# Designing a nanobody against ribosome-binding factor A

This site on bacterial ribosome-binding factor A poses a mixed chemical problem. Its helices and loops place hydrophobic side chains, which favor burial, among arginines, which are costly to remove from water. A binder has to accommodate both.

Target sequence: MLDYKRTDRIGALMQREISDILQRQIKDPRVGFCTVTHVEVSNDLRHAKVRVSIMGDENQRQNSMAGLKNAAGFIRREIGQRLSLRYTPEIRFIRDKSVDYILTVDKLLKEIETEYGKGARVKKLY

Starting nanobody: QVQLVESGGGLVQSGDSLRLSCTASGRTTKAFTLGWYRQAPGKRRELVADIDFRGDTKYADSVKGRFTISRDNTKDTVYLQMNSLKPEDTAVYYCNANDLFTGEDYWGKGTQVTVSS

Computed backbone of the complex, before any changes:
């Protein structure tokens, strides 16, 4: 019924396949724990932006992005084989910073609690 | 270049069951919506049921609760289990595959289902 949302359905299918490839077939030790959060496919179906959330510190995130960039050709080829595609969209990984922002805010809150809480608790107990 | 071959049709009595199968060749069906349509004499071809890549199904109101569509991607096969058949289910049943990436439709040659009272 919603054929005008075809690119959304293509994105959902690619998200499922890419997630499985990352879990089962990527052996690059640089790639840490990654979650595919969204796949946006261009209207001409030639390009796919793959948003990934990556756990770890900034060095681990940079290593994972480098490994994903290096694996993009393999992942594209694997998708084409899995889905019997005549043309597979080119894949570009983009870091999903919304999760990074949440983790950064949590870290800042813990640092504030550590600095402020120790001083305030000592004074309050007196 | 997807070829679809239906099987399982035949002549049955009212209240009986049949299971239709359709096997695709040429390409894997993982990126297809698979479906069954039917056409009775003098009528237009109508959707009976379809099933997308997620396994989400749609049914014509006239078959809900009696028919069940399913797919097996390892065999590139779609099934239609037809229970409690009625004479009004008599038609040629066609397998359909719609390629999500290209929008192309592929059709089988059809299999006759005849339900006598």
């Amino acid at each position: 019924m919603l054929d005008y949302k075809r690119t959304d359905r293509i994105g959902a299918l690619m998200q499922r396949e890419i997630s499985d490839i990352l879990q089962r077939q990527i052996k690059d030790p640089r790639v840490g724990f990654c979650t595919v959060t969204h796949v946006e496919v261009s209207n001409d179906l030639r390009h796919a932006k793959v948003r990934v959330s990556i756990m770890g510190d900034e060095n681990q995130r940079q290593n994972s992005m480098a490994g994903l960039k290096n694996a993009a050709g393999f992942i594209r080829r694997e998708i084409g084989q899995r889905l019997s595609l005549r043309y597979t969209p080119e894949i570009r990984f983009i870091r999903d910073k919304s999760v990074d922002y949440i983790l950064t805010v949590d870290k800042l809150l813990k640092e504030i609690e550590t600095e402020y809480g120790k001083g305030a608790r000592v004074k309050k107990l007196y | 270049q997807v070829q679809l071959v239906e099987s399982g049709g035949g002549l049955v009595q009212s209240g009986d069951s049949l299971r239709l199968s359709c096997t695709a060749s040429g390409r894997t069906t993982k990126a297809f919506t698979l479906g069954w349509y039917r056409q009775a004499p003098g009528k237009r071809r109508e959707l009976v049921a379809d099933i997308d890549f997620r396994g989400d199904t749609k049914y014509a109101d006239s078959v809900k609760g009696r028919f069940t569509i399913s797919r097996d991607n390892t065999k590139d096969t779609v099934y239609l289990q037809m229970n409690s058949l009625k004479p009004e289910d008599t038609a040629v049943y066609y397998c359909n595959a719609n390629d999500l990436f290209t929008g192309e439709d592929y059709w089988g040659k059809g299999t006759q289902v005849t339900v006598s009272s």

All structures and binding outcomes here are computed predictions, not measurements. Numbering is sequential along each chain and follows no antibody scheme.

Initially, the binder's CDR1 loop lies against target Leu83 and Ser84, CDR2 meets the helix bearing Arg9 and Arg16, and CDR3 reaches Arg6 and the hydrophobic surface around Ile10. Each trial changes binder residues in the best design so far, called the reference.

## 1. Phe53→Asp and Gly103→Glu

Predicted affinity increases with Phe53→Asp and Gly103→Glu. In CDR2, Phe53 lies across target Arg9, Ala12, Leu13 and Arg16, whereas Asp53 forms salt bridges with Arg9 and Arg16. In CDR3, Gly103 only grazes target Arg6, while Glu103 rests against it and pairs with its charge.

Binder Lys30 also gains a salt bridge to target Glu17, and binder Thr28 exchanges its contact with target Leu83 for hydrogen bonds to Ser84 and the Arg82 backbone. Charge complementarity is a likely explanation, though neither change is tested alone. Both carry forward.

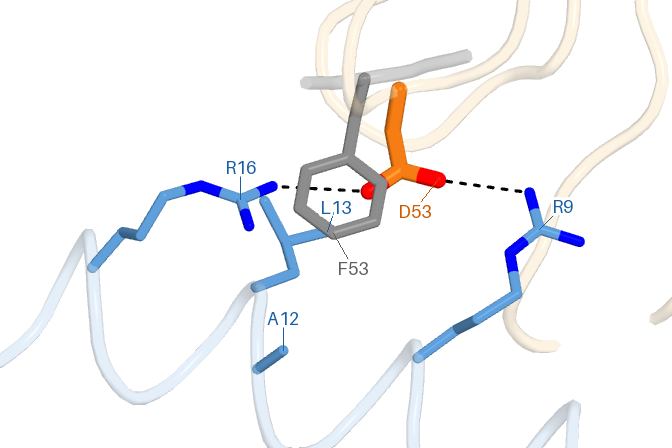
Phe53→Asp beside target Arg9, Ala12, Leu13 and Arg16, with the old side chain gray, the new one orange and target residues blue. The close-ups each come from a single predicted structure, whose polar contacts are dashed; the text goes by what most predictions agree on, which may be fewer bonds.

## 2. Arg54→Leu and Asn98→Arg

With Arg54→Leu and Asn98→Arg, predicted binding is weaker. In CDR2, Leu54 removes a positive charge near target Arg9 and touches Ala12, but neighboring binder Asp53 loses its salt bridge to target Arg16. Position 98 in CDR3 has no lasting target contact before or after. The cost could come from the lost bridge or from an indirect effect of Arg98 on its loop. Neither change is kept.

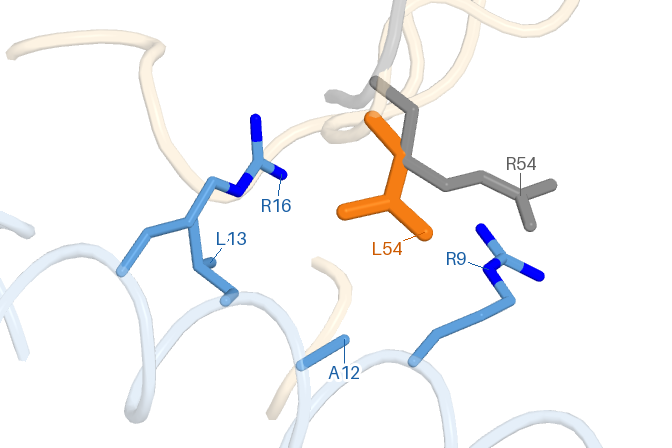
Arg54→Leu with target Arg9, Ala12, Leu13 and Arg16.

## 3. Thr28→Ser, Lys30→Glu and Asp53→Phe

Combining Thr28→Ser, Lys30→Glu and Asp53→Phe decreases predicted affinity sharply. In CDR1, Ser28 loses threonine's hydrogen bonds to target Arg82 and Ser84, and Glu30 puts a like charge beside target Glu17, where lysine forms a salt bridge. Phe53 trades ion pairs for packing on the helix.

Binder Ala31 also loses contact with target Leu83, and binder Thr33 its hydrogen bond to target Arg9. A loosened CDR1 plausibly contributes, although the changes cannot be separated. The reference stays.

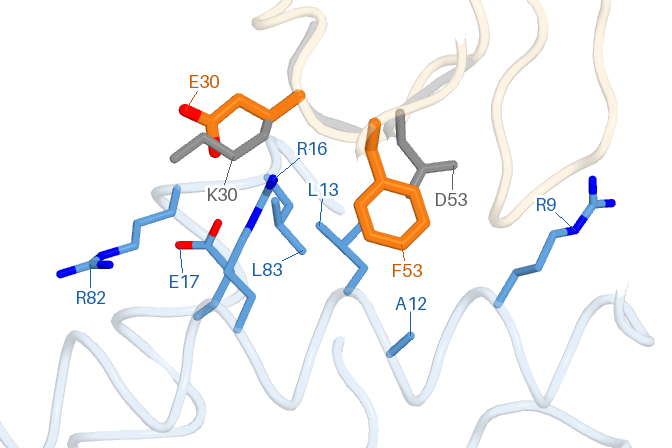
Lys30→Glu and Asp53→Phe near target Arg9, Leu13, Arg16, Glu17 and Leu83.

## 4. Lys30→Ile and Arg54→Leu

Predicted binding is much weaker after Lys30→Ile and Arg54→Leu. The variant cannot be placed reliably, so its contacts are unknown. In the reference, binder Lys30 touches target Leu83 and pairs with Glu17. Isoleucine cannot form that ion pair, which may outweigh any relief from removing binder Arg54 near target Arg9. Both changes are dropped.

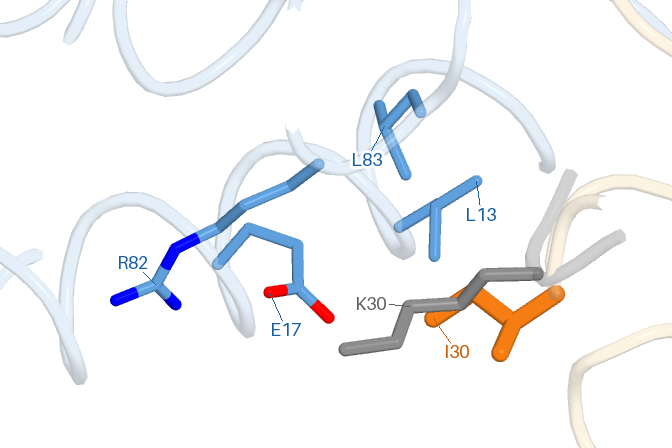
Lys30→Ile with target Leu13, Glu17, Arg82 and Leu83.

## 5. Thr28→Asn, Leu100→Gly and Glu104→Arg

Thr28→Asn, Leu100→Gly and Glu104→Arg bring a large decrease in predicted affinity, and the binding geometry becomes uncertain. In the reference, binder Thr28 hydrogen-bonds to target Arg82 and Ser84. In CDR3, Leu100 covers target Arg9 and Ile10, and Glu104 pairs with target Arg86. Glycine would remove packing and add flexibility, while Arg104 could repel its predecessor's partner. Either might explain the loss, and the reference stands.

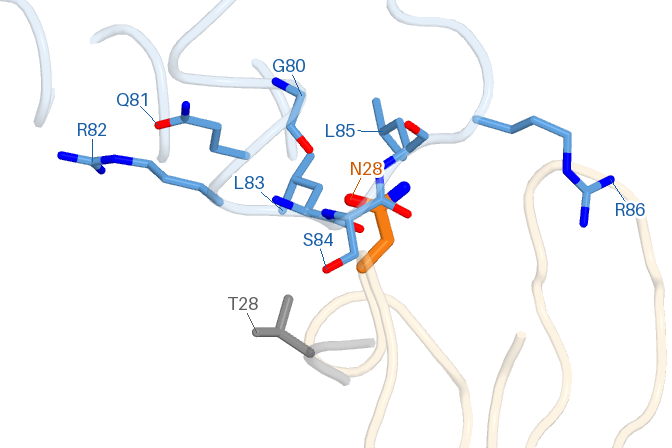
Thr28→Asn, laid onto the reference pose, beside target Gly80 through Arg86.

## 6. Asp53→Arg, Leu100→Tyr and Phe101→Tyr

The variant carrying Asp53→Arg, Leu100→Tyr and Phe101→Tyr has far weaker predicted binding, and no dependable complex emerges. Arg53 would bring positive charge to target Arg9 and Arg16. In the reference CDR3, Phe101 nestles among target Ile10, Leu83, Leu85 and Pro89, where a tyrosine hydroxyl could be costly to bury. Tyr100 would also need more room than leucine. These are all possible causes, and none of the changes is retained.

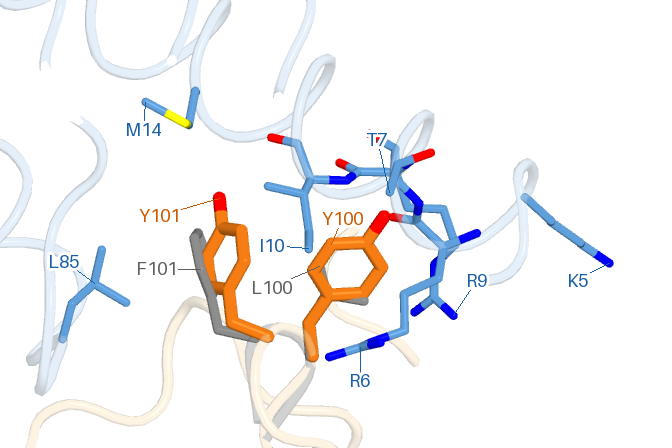
Phe101→Tyr and Leu100→Tyr, laid onto the reference pose, near target Arg6, Arg9, Ile10 and Leu85.

## 7. Phe32→Tyr and Phe101→Met

Predicted affinity decreases greatly with Phe32→Tyr and Phe101→Met, leaving no trustworthy pose. Phe32 in CDR1 has no persistent target contact, so any effect there is probably indirect. Met101 remains hydrophobic, but its flexible chain may fit target Ile10, Leu85 and Pro89 less well than a flat ring. The reference is unchanged.

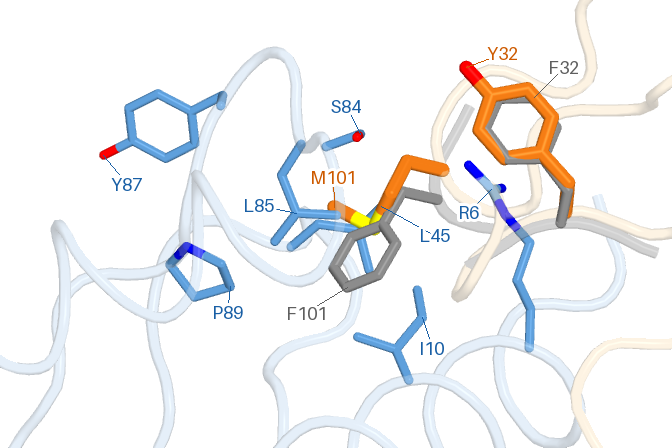
Phe101→Met and Phe32→Tyr with target Arg6, Ile10, Leu85 and Pro89.

## 8. Thr28→Asn and Asp53→Phe

Thr28→Asn with Asp53→Phe leaves predicted affinity about the same. Asn28 preserves hydrogen bonds to target Ser84 and the Arg82 backbone. Phe53 replaces the salt bridges with packing against target Arg9, Ala12 and Leu13, plus a backbone hydrogen bond to Arg16.

Binder Lys30 loses its salt bridge, Ala31 its packing and Thr33 its hydrogen bond. The even result suggests that nonpolar contact can offset lost ion pairs here. Neither change carries forward.

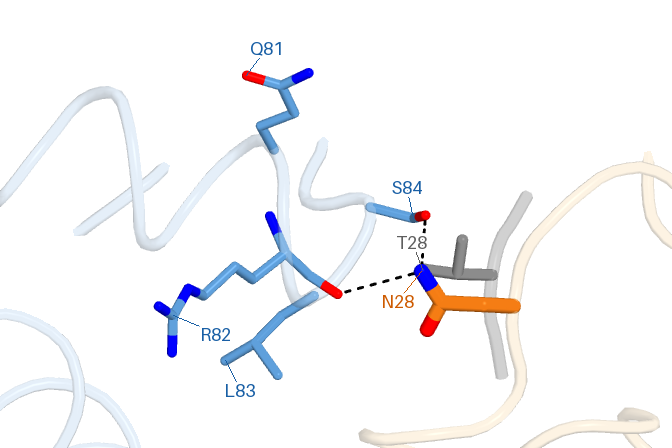
Thr28→Asn beside target Gln81, Arg82, Leu83 and Ser84.

## 9. Ala31→Leu and Asp53→Gly

After Ala31→Leu and Asp53→Gly, predicted binding is much weaker and the nanobody's placement is unresolved. In the reference CDR1, Ala31 already touches target Leu83, so leucine may crowd it. Gly53 would give up the salt bridges to target Arg9 and Arg16 with no side chain to pack in return. The reference stays.

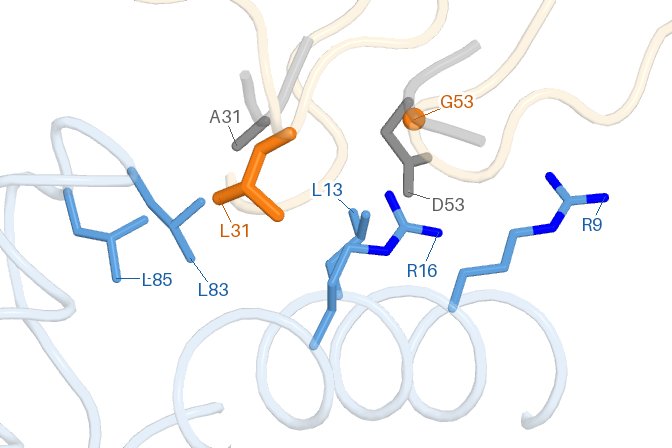
Ala31→Leu and Asp53→Gly with target Arg9, Leu13, Arg16, Leu83 and Leu85.

## 10. Lys30→Arg, Asp53→Pro and Arg54→Leu

Together, Lys30→Arg, Asp53→Pro and Arg54→Leu make predicted binding stronger. Arg30 keeps the salt bridge to target Glu17 and the contact with Leu83, despite lying near Arg16 and Arg82. Pro53 gives up aspartate's ion pairs but rests on target Leu13 and hydrogen-bonds through its backbone to Arg16. Leu54 removes a like charge near target Arg9 and spreads over Arg9, Ala12, Leu13 and Arg16.

Binder Asp56 now pairs with target Arg9. At target Ser84, binder Thr28 takes over packing from binder Arg27, while losing its backbone-mediated hydrogen bonds to target Arg82 and Ser84.

Leu54 reaches only target Ala12 in trial 2, so its fit seems to depend on context, perhaps because proline constrains the loop. No change is isolated, and all three enter the reference.

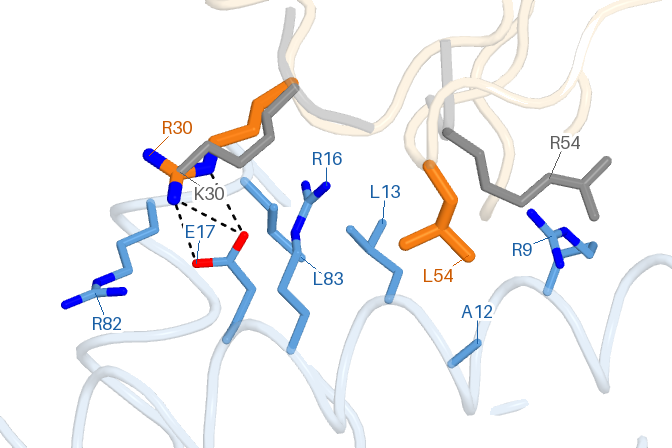
Lys30→Arg and Arg54→Leu with target Arg9, Ala12, Leu13, Arg16, Glu17 and Leu83.

## 11. Ala31→Ser and Pro53→Phe

Predicted affinity decreases steeply with Ala31→Ser and Pro53→Phe. Ser31 only brushes target Leu13 and Leu83, losing alanine's packing, and binder Thr28 shifts from target Ser84 to Leu83. Phe53 keeps proline's contacts and adds target Arg9 and Ala12, so its contacts do not explain the loss. Added polarity at position 31 or lost rigidity at 53 might. Neither change is kept.

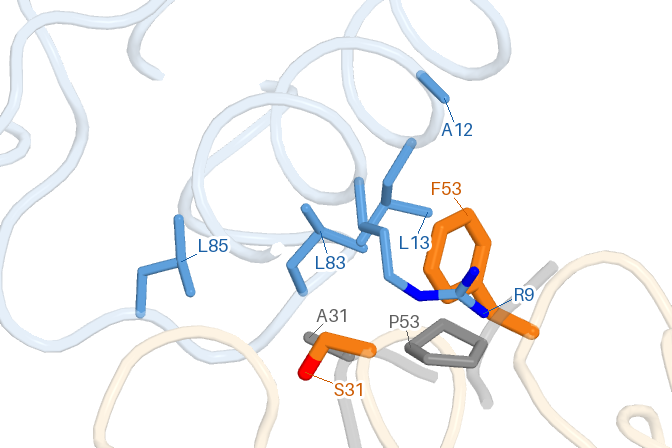
Pro53→Phe and Ala31→Ser near target Arg9, Ala12, Leu13, Leu83 and Leu85.

## 12. Thr102→Ser and Glu104→Asp

With Thr102→Ser and Glu104→Asp, predicted binding is essentially unchanged. Either residue at CDR3 position 102 only skims target Arg6. The shorter Asp104 loses the salt bridge to target Arg86, which suggests that this ion pair contributes little. The reference is retained.

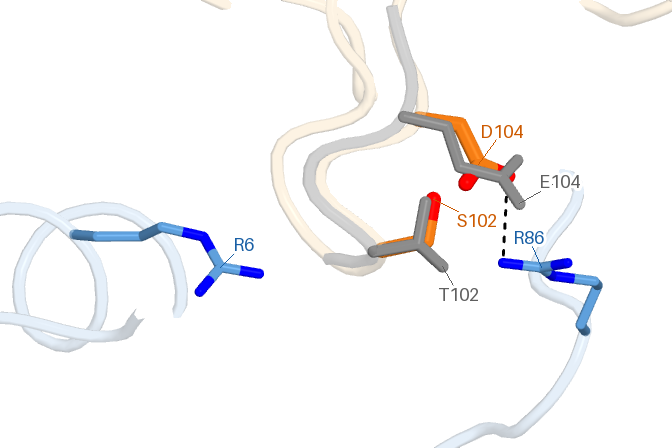
Thr102→Ser and Glu104→Asp with target Arg6 and Arg86.

## 13. Leu54→Gln and Phe101→Val

Leu54→Gln and Phe101→Val give far weaker predicted binding, with no reliable arrangement of the complex. Glutamine would put a polar amide where leucine covers target Ala12 and Leu13. Valine is probably too short to span target Ile10, Leu83, Leu85 and Pro89 as phenylalanine does. Either loss could dominate, and both changes are dropped.

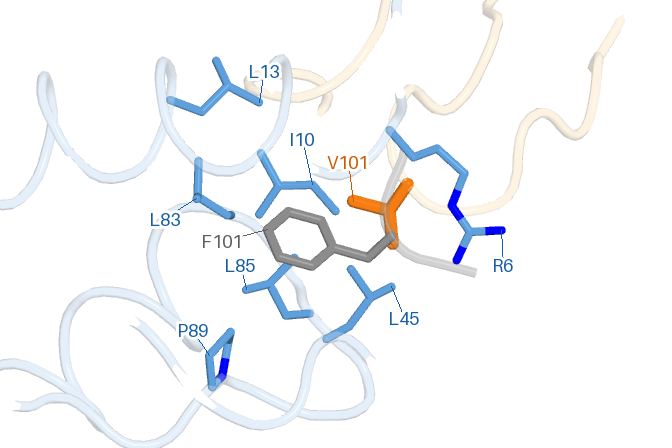
Phe101→Val among target Ile10, Leu13, Leu45, Leu83, Leu85 and Pro89.

## 14. Asp56→Tyr, Leu100→Arg and Glu104→Asp

For Asp56→Tyr, Leu100→Arg and Glu104→Asp, predicted affinity decreases greatly, and the pose is too uncertain to interpret. Tyr56 cannot keep the CDR2 salt bridge to target Arg9, and Arg100 would put positive charge where leucine lies against target Arg6, Arg9 and Ile10. Since Asp104 is tolerated in trial 12, the other changes are the likelier causes. The reference stands.

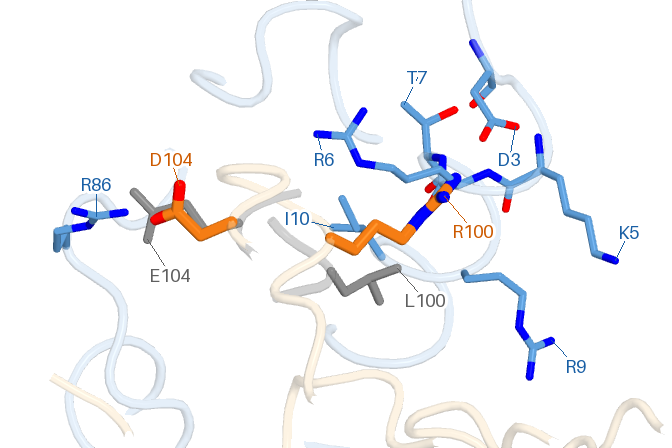
Leu100→Arg and Glu104→Asp, laid onto the reference pose, near target Arg6, Arg9, Ile10 and Arg86.

## 15. Arg30→Gly and Ala31→Tyr

Predicted binding is much weaker with Arg30→Gly and Ala31→Tyr. Gly30 loses the salt bridge to target Glu17 and the contact with Leu83. Tyr31 reaches target Leu13 as well as Leu83, but binder Arg27 and Thr28 lose their hold on target Ser84. The larger ring or the more flexible glycine may displace CDR1. Neither change carries forward.

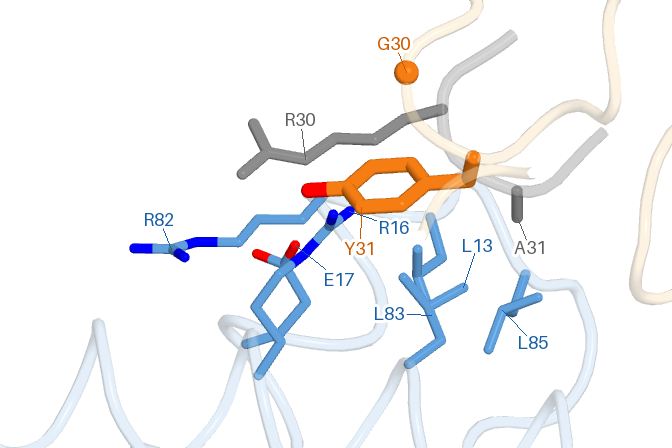
Ala31→Tyr and Arg30→Gly with target Leu13, Arg16, Glu17 and Leu83.

## The final design and what the target favors

The best design comes from trial 10: QVQLVESGGGLVQSGDSLRLSCTASGRTTRAFTLGWYRQAPGKRRELVADIDPLGDTKYADSVKGRFTISRDNTKDTVYLQMNSLKPEDTAVYYCNANDLFTEEDYWGKGTQVTVSS

It differs from the start by Lys30→Arg, Phe53→Pro, Arg54→Leu and Gly103→Glu. Its predicted binding is far stronger, and its interface is modelled with confidence.

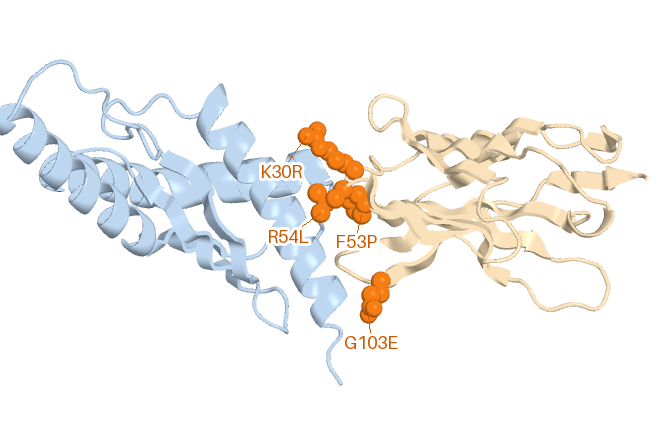
The final complex, with the target pale blue, the binder pale orange and side chains that differ from the start as orange spheres.

The predictions favor a hydrophobic center bordered by complementary charges. In CDR3, that means Phe101 against target Ile10, Leu83, Leu85 and Pro89, with Leu100 beside it and both backbones hydrogen-bonded to target Arg6. Every variant replacing either has much weaker predicted binding, though each also carries other changes.

In CDR2, the favored combination is Pro53 and Leu54 over the target helix around Leu13, with binder Asp52 and Asp56 pairing with target Arg9. Binder Glu103 similarly pairs with target Arg6, whereas the bridge from binder Glu104 to target Arg86 appears dispensable. In CDR1, the predictions favor a long positive side chain at 30 facing target Glu17, a small nonpolar one at 31 against target Leu83, and positions 27 and 28 held close to target Ser84.

The combinations predicted to bind more weakly suggest what to avoid in the binder: arginine at 53, 100 or 104, glycine in place of a contacting side chain, loss of the positive charge at 30, bulk or polarity at 31, and a smaller or more polar residue at 101.